The target was the 3-hydroxyacyl-[acyl-carrier-protein] dehydratase of Rhodococcus: MRPLDCAEITRILPHRAPMLLVDRVTELVPGERVLALKAISAEAPWYRNLPVPDYSYPSCLLVESFAQAAAILITQHWARDGDGSGVPIFGSMSGARFGRPVLPGDVVEHDVHVDRILSDSAIFGGVSRVGGEPVLTVDRMIVALRAERALAAPERSHTA

The starting design was a minibinder of 92 residues: MSDSERELRKALRVLKYVLEYDKEQGKFTELQKELLDAIKKYDPDSPENPVEKFKKMDSDELPDKPKESKDSVGIYFSTIIIILKILLDEIQ

In silico complex, binder last:
Amino acid sequence: MRPLDCAEITRILPHRAPMLLVDRVTELVPGERVLALKAISAEAPWYRNLPVPDYSYPSCLLVESFAQAAAILITQHWARDGDGSGVPIFGSMSGARFGRPVLPGDVVEHDVHVDRILSDSAIFGGVSRVGGEPVLTVDRMIVALRAERALAAPERSHTA
Amino acid sequence: MSDSERELRKALRVLKYVLEYDKEQGKFTELQKELLDAIKKYDPDSPENPVEKFKKMDSDELPDKPKESKDSVGIYFSTIIIILKILLDEIQ
């Protein structure tokens, strides 16, 4: 699988600075797994004027970065099958565990795999690492595709 | 400082500065004003621990989020809030 640079990622995801949290895809097997990178920079706006010099990367952003990698993975799967009309939306997550703090200068590698694909959602798991050491492990994350019919209060789909 | 308090404060800084970034870029809509006003209640740098107040936050204190364009602040704000609530429940 060939890598994706940031320009290619912005054609897949709607996210833009400062909330585009995937810099590069180094491996992509649609519908199966993705390996994606996020470099952590002290220039990020959430580090401005810190009253205490705690530069640990916000855990909510580490999860969001992982979710963006999952979104790339599943949108490329759905585009290949010809039904990729929509926006991937974070649904839910369980079993998130964090390792050591992530700091500016770190490069986070998200290793995300698909456990199950449904017609309007997918279930993922994976590990994010810095220098080979886990910093985030996710047992289950659900990403849904927002369809045009989302304006009509859709029934919740049921099983994975 | 607890891990919950630390993570909440960092998340509040993210939301504040993303909204201010949009303002600097000339993309400050009525929704963004309402979101910023809602976030002001949770000053990330206050000595008071905001965790219990934030956990009681009801969706009616936040504006309904439009489901519009891919550049909408609603995508970022809603997602971060959902993730944060999950994280605060799990580190209890």

Two binder helices covered the site. Helix 1 lay against the target's Trp46 and the stretch from Asp54 to Leu61, while helix 5 crossed its Met19, Cys60, Glu64 and the strand bearing Phe90. All structures and binding effects described here were inferred by computation, not observed experimentally.

The first mutant combined E7H and I80V. Binder Glu7 had hydrogen-bonded to the side chain and backbone of target Ser59, and Ile80 had rested against target Met19, Cys60 and Glu64. Together, the substitutions greatly impaired predicted binding. His7 still touched Ser59 but formed neither bond, and the shorter Val80 met Leu61 while losing Met19. Either loss could have been responsible.

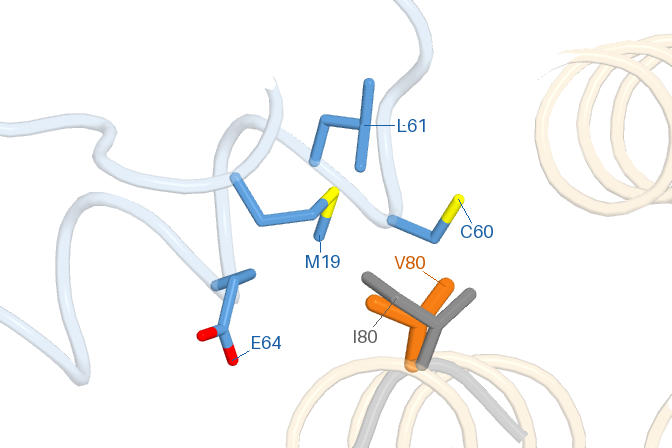
I80V near target Met19, Cys60, Leu61 and Glu64, with the old side chain gray, the new one orange and target residues blue. Each close-up shows one of several predicted models, with close polar atoms joined by dashes; the text follows the consensus of the predictions, so the two can differ.

R6H and V14I altered helix 1, where Arg6 had formed a salt bridge with target Asp54 and Val14 had contacted target Trp46, Pro58 and Leu61. Modelled binding trailed that of the parent sequence, still the starting design. His6 offered Asp54 only a hydrogen bond, although binder Lys10 took over the salt bridge. Ile14 gained no partners for its extra bulk, and binder Arg13 lost its bonds to the target backbone.

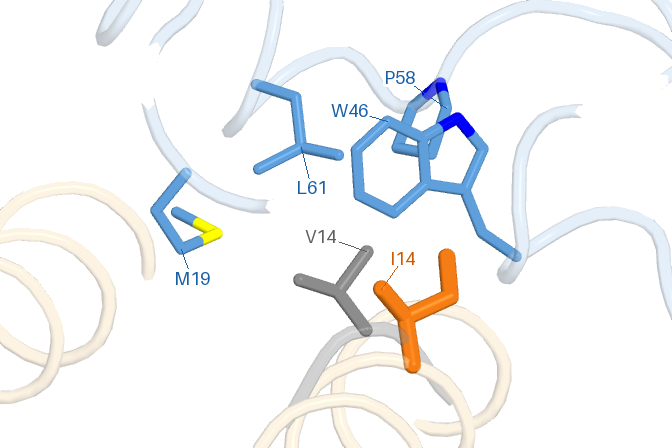
V14I among target Met19, Trp46, Pro58 and Leu61.

Y17V replaced a ring lying against target Pro45 and Arg48, and the accompanying I86Q replaced a hydrocarbon chain touching target Phe90 and Met93. With both, the binder was predicted to bind more tightly, and this mutant became the parent sequence. Val17 settled against Pro45 and Trp46, while Gln86 hydrogen-bonded to the backbone of Met93. An amide suits the exposed edge of a strand, though the gain could not be assigned to either substitution.

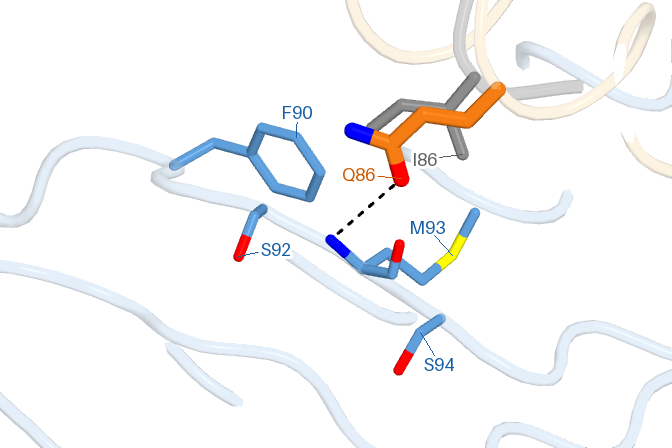
I86Q beside target Phe90, Ser92, Met93 and Ser94.

I80A shortened a side chain that, in the new parent, leaned on target Met19. The substitution severely weakened computed binding. Ala80 made no lasting contact, and binder Tyr76 and Gln86 lost their bonds to the target backbone. Ile80 probably filled a hydrophobic space and steadied the helix around it.

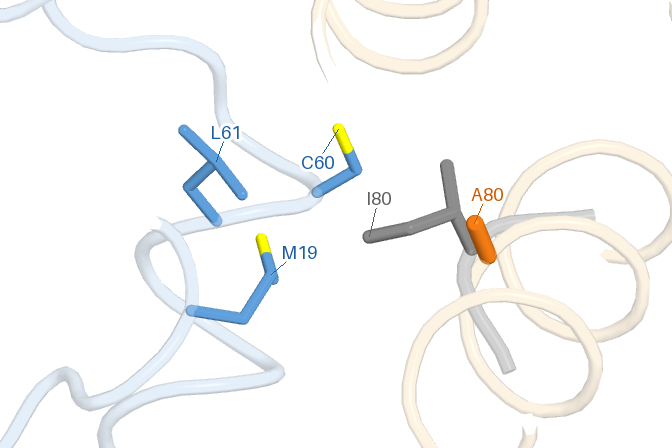
I80A facing target Met19, Cys60 and Leu61.

P66A and T79V came next. Pro66, in helix 4, had no stable contact with the target, and Thr79 only grazed target Glu64 and Phe90. Predicted binding surpassed that of the parent sequence, and both substitutions were retained. Ala66 remained clear of the target, while Val79 also brushed target Ile89. Exchanging a hydroxyl for a methyl may have suited this largely nonpolar patch, or removing proline may have helped helix 4.

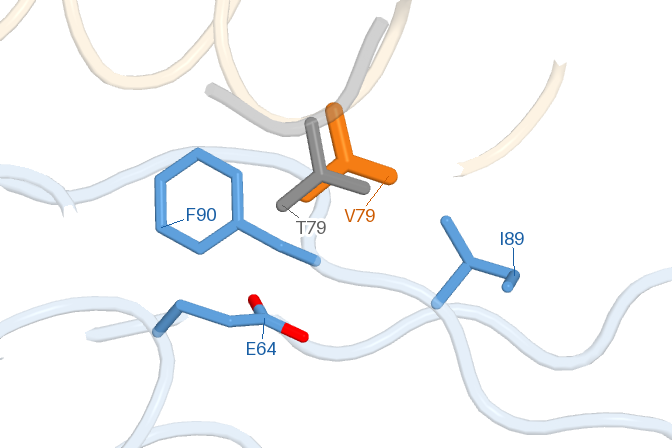
T79V near target Glu64, Ile89 and Phe90.

S78L enlarged a helix 5 residue that made no regular target contact. The mutant was expected to bind about as tightly as the parent sequence and was not kept. Leu78 likewise found no partner, so its added hydrophobic surface apparently went unused.

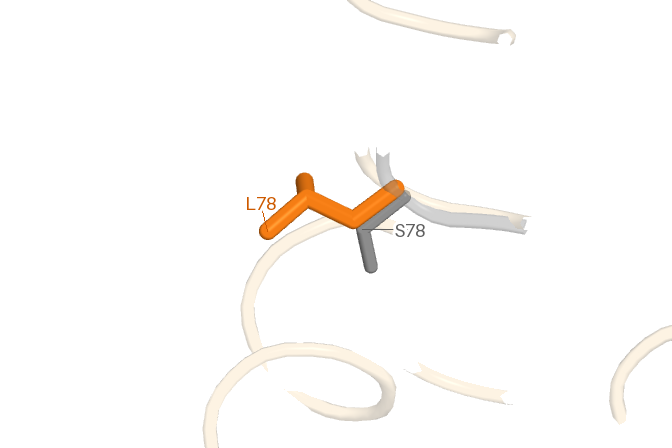
S78L, with no target residue near enough to be drawn.

E7D and K10R each preserved a charge. Glu7 had held target Ser59, while Lys10 had hydrogen-bonded to target Ser56 and lain against Pro58. The pair sharply impaired modelled binding. Arg10 added bonds to the backbone of Ser56 and Tyr57, but Asp7, one methylene shorter than glutamate, scarcely reached Ser59. As with E7H, the loss of the Ser59 bonds was a plausible but unisolated cause.

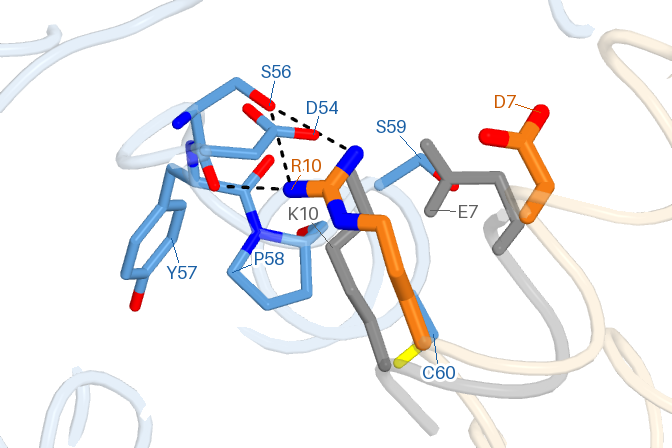
E7D and K10R along target Asp54, Ser56, Tyr57, Pro58 and Ser59.

I75M changed a residue touching target Leu151. Computed binding resembled that of the parent sequence, which stayed in place. Met75 contacted target Arg146 and Ala150 instead, apparently trading one peripheral contact for others of similar value.

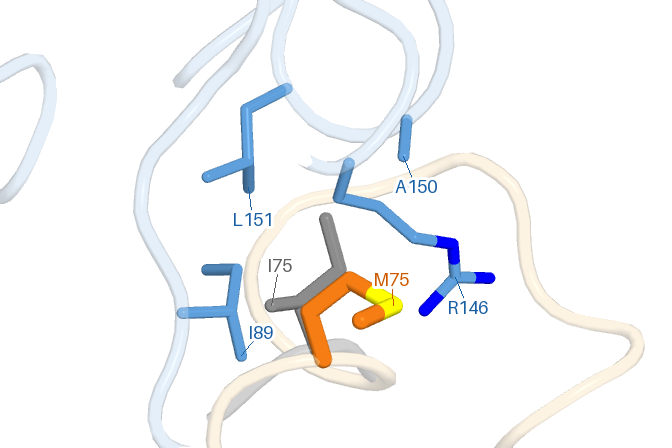
I75M near target Ile89, Arg146, Ala150 and Leu151.

V79A trimmed the valine that lightly touched target Glu64, Ile89 and Phe90. With this substitution, the binder was predicted to bind less tightly. Ala79 no longer reached Ile89, and binder Gln86 lost its contact with Phe90 and a bond to the backbone of target Gly91. Despite its light contacts, valine seemed to help seat the helix against the strand.

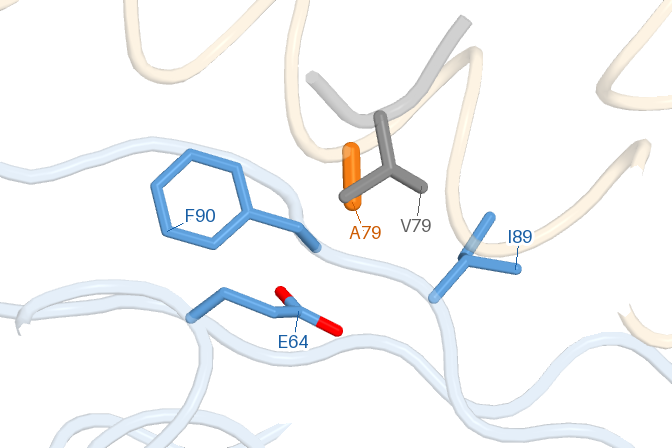
V79A beside target Glu64, Ile89 and Phe90.

V14H was paired with E90V. Val14 had sat among target Trp46, Pro58 and Leu61, and binder Glu90 had touched target Ser94 and Ala96 and bonded to the backbone of Gly95 and Ala96. The substitutions reduced predicted affinity. His14 lost Pro58, and Val90 merely skimmed Ala96. Both exchanges looked mismatched, putting a polar ring in a nonpolar recess and a hydrocarbon where hydrogen bonds had been.

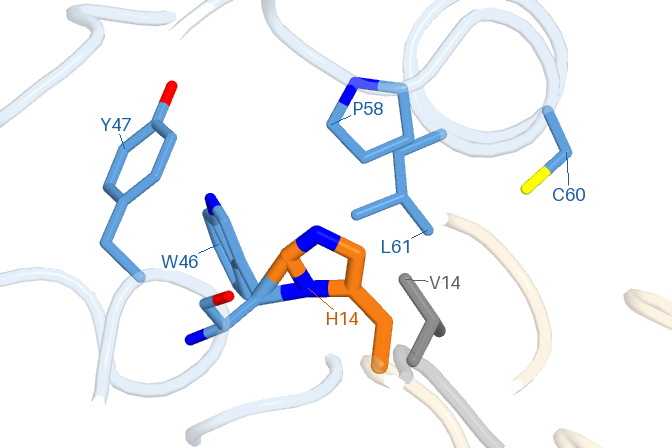
V14H among target Trp46, Tyr47, Pro58, Cys60 and Leu61.

F28I changed a loop residue without persistent target contacts, and I83V shortened one nestled among target Cys60, Val63, Glu64 and Phe90. Modelled binding fell below that of the parent sequence. Ile28 stayed off the target, Val83 retained only Cys60 and Val63, and the binder shifted position. Isoleucine's extra carbon may have been needed to span the site, although an effect of F28I on the fold remained possible.

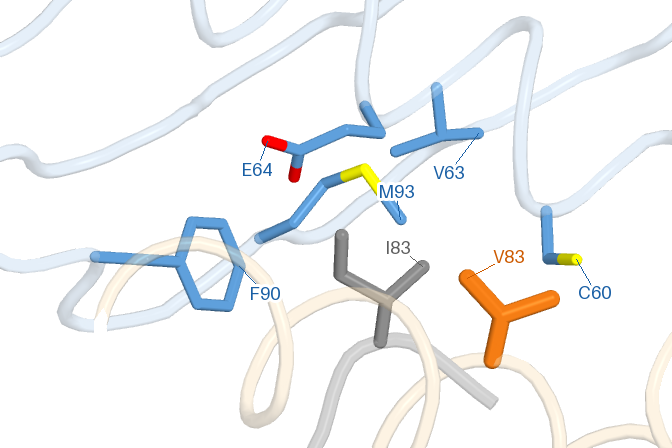
I83V among target Cys60, Val63, Glu64, Phe90 and Met93.

K10W placed a large aromatic group where lysine had met target Ser56 and Pro58. The mutant was predicted to bind about as tightly, leaving the parent sequence unchanged. Trp10 spread across target Trp46, Tyr47, Leu50 and Pro58, but binder Glu7 lost part of its hold on target Ser59. These effects may have cancelled.

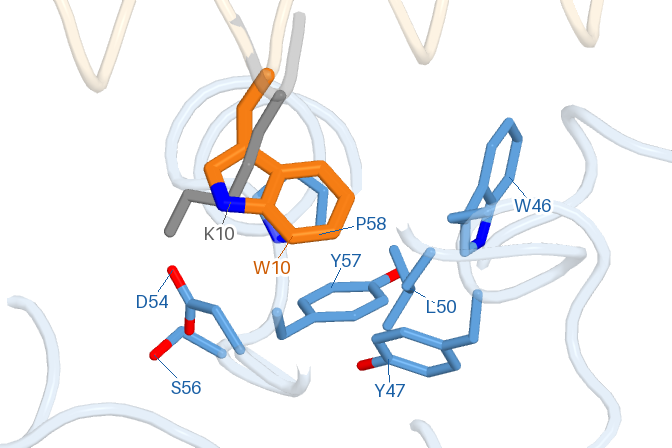
K10W near target Trp46, Tyr47, Leu50, Ser56 and Pro58.

I83V returned alongside V18A. Val18 had touched target Met19, and Ile83 had bridged target Cys60, Val63, Glu64 and Phe90. This combination greatly weakened computed binding. Ala18 still met Met19, but Val83 again lost Glu64 and Phe90, the binder again moved, and its Ile80 left Met19. The repetition cast suspicion on I83V, with V18A perhaps compounding the loss.

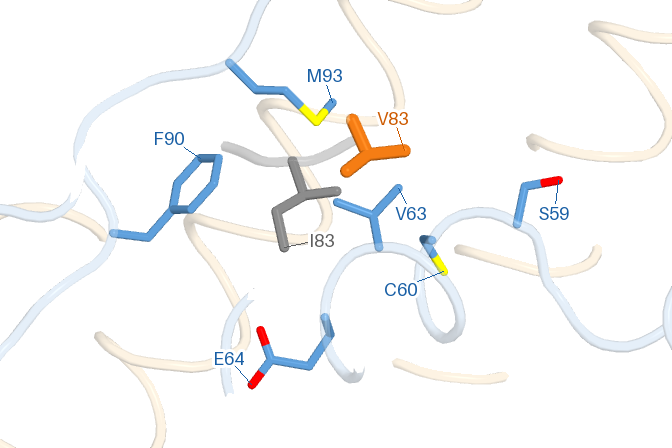
I83V near target Ser59, Cys60, Val63, Glu64 and Phe90.

Another mutant joined K10R to Y76F. Lys10 had engaged target Ser56 and Pro58, while Tyr76 had touched target His15 and Met19 and hydrogen-bonded to the backbone of Arg16. Predicted binding lagged behind that of the parent sequence. Arg10 formed a salt bridge with target Asp54, but binder Arg6 lost its own. Phe76, lacking the hydroxyl, kept only Met19. The mutant thus appeared to give up a hydrogen bond for no net gain in charge pairing.

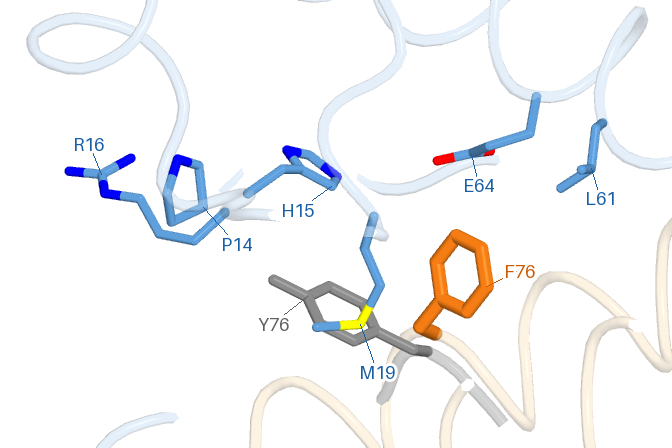
Y76F near target His15, Arg16, Met19, Leu61 and Glu64.

K10L removed the charge from the side chain that bonded to target Ser56 and lay along Pro58. With this substitution, the binder was expected to bind more tightly, and it became the parent sequence. Leu10 fitted against both residues, and binder Arg13 switched its backbone bond from target Arg48 to Asp54. Leucine probably covered the proline without the cost of partly burying a charge and, unlike tryptophan, without disturbing binder Glu7.

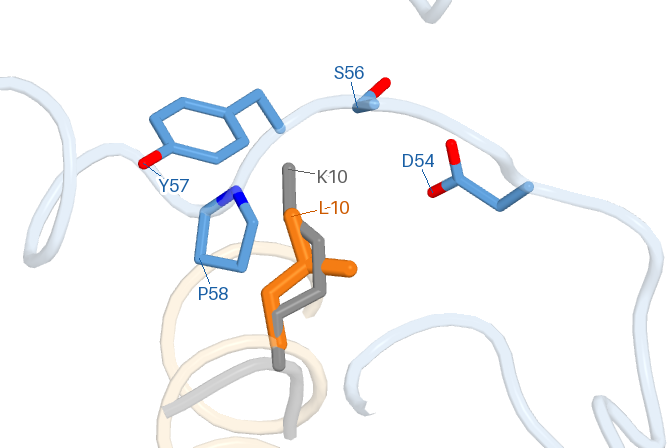
K10L beside target Asp54, Ser56, Tyr57 and Pro58.

F28E introduced a charge at the noncontacting loop position, while K67V removed a lysine lying near the like charge of target Arg146. The pair severely impaired modelled binding. Neither new residue made stable target contact, and although the apparent repulsion was gone, binder Arg13, Ile75 and Glu90 each lost an interaction. The contacts did not explain so large an effect; Phe28 may have supported the binder's own fold.

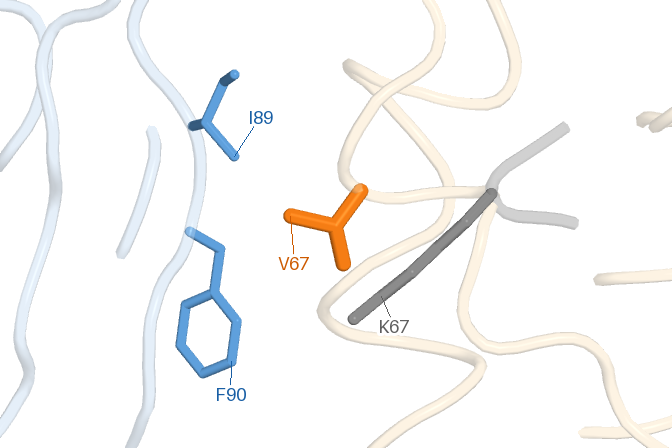
K67V near target Ile89 and Phe90, with the old binder superimposed on the new pose.

The best design carried K10L, Y17V, P66A, T79V and I86Q. It had a confidently modelled interface and was predicted to bind far better than the starting design: MSDSERELRLALRVLKVVLEYDKEQGKFTELQKELLDAIKKYDPDSPENPVEKFKKMDSDELPDKAKESKDSVGIYFSVIIIILKQLLDEIQ

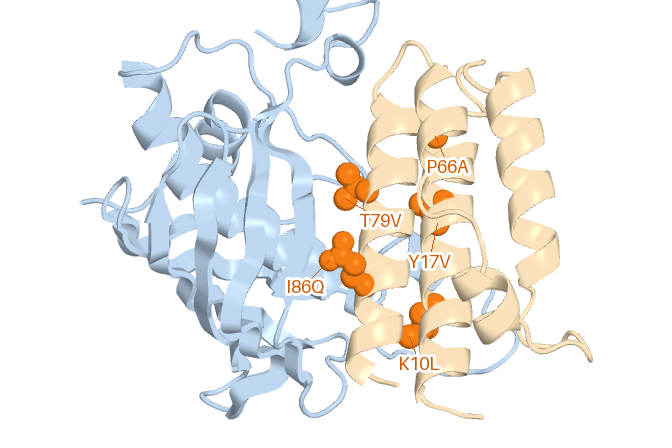
The final complex, with the target pale blue, the binder pale orange and side chains differing from the start as orange spheres.

The predictions favored well-fitted aliphatic side chains along both helices. Single substitutions gave the clearest support: Ile80 against target Met19 and Cys60, Val79 beside target Phe90, and Leu10 over target Pro58. Paired substitutions also pointed to Ile83 between the target's Cys60 and Phe90, and to Val14 and Val17 beside its Trp46.

Around this core, the favored designs had polar groups long enough to reach their partners: Glu7 to target Ser59, Tyr76 to the backbone of target Arg16, and Gln86 and Glu90 to the target backbone from Gly91 to Ala96. That evidence came from combined substitutions, as did the cautions against shortening Ile83 or replacing Phe28. The predictions argued most directly against alanine at positions 79 and 80, and offered no reward for Trp10, Met75 or Leu78.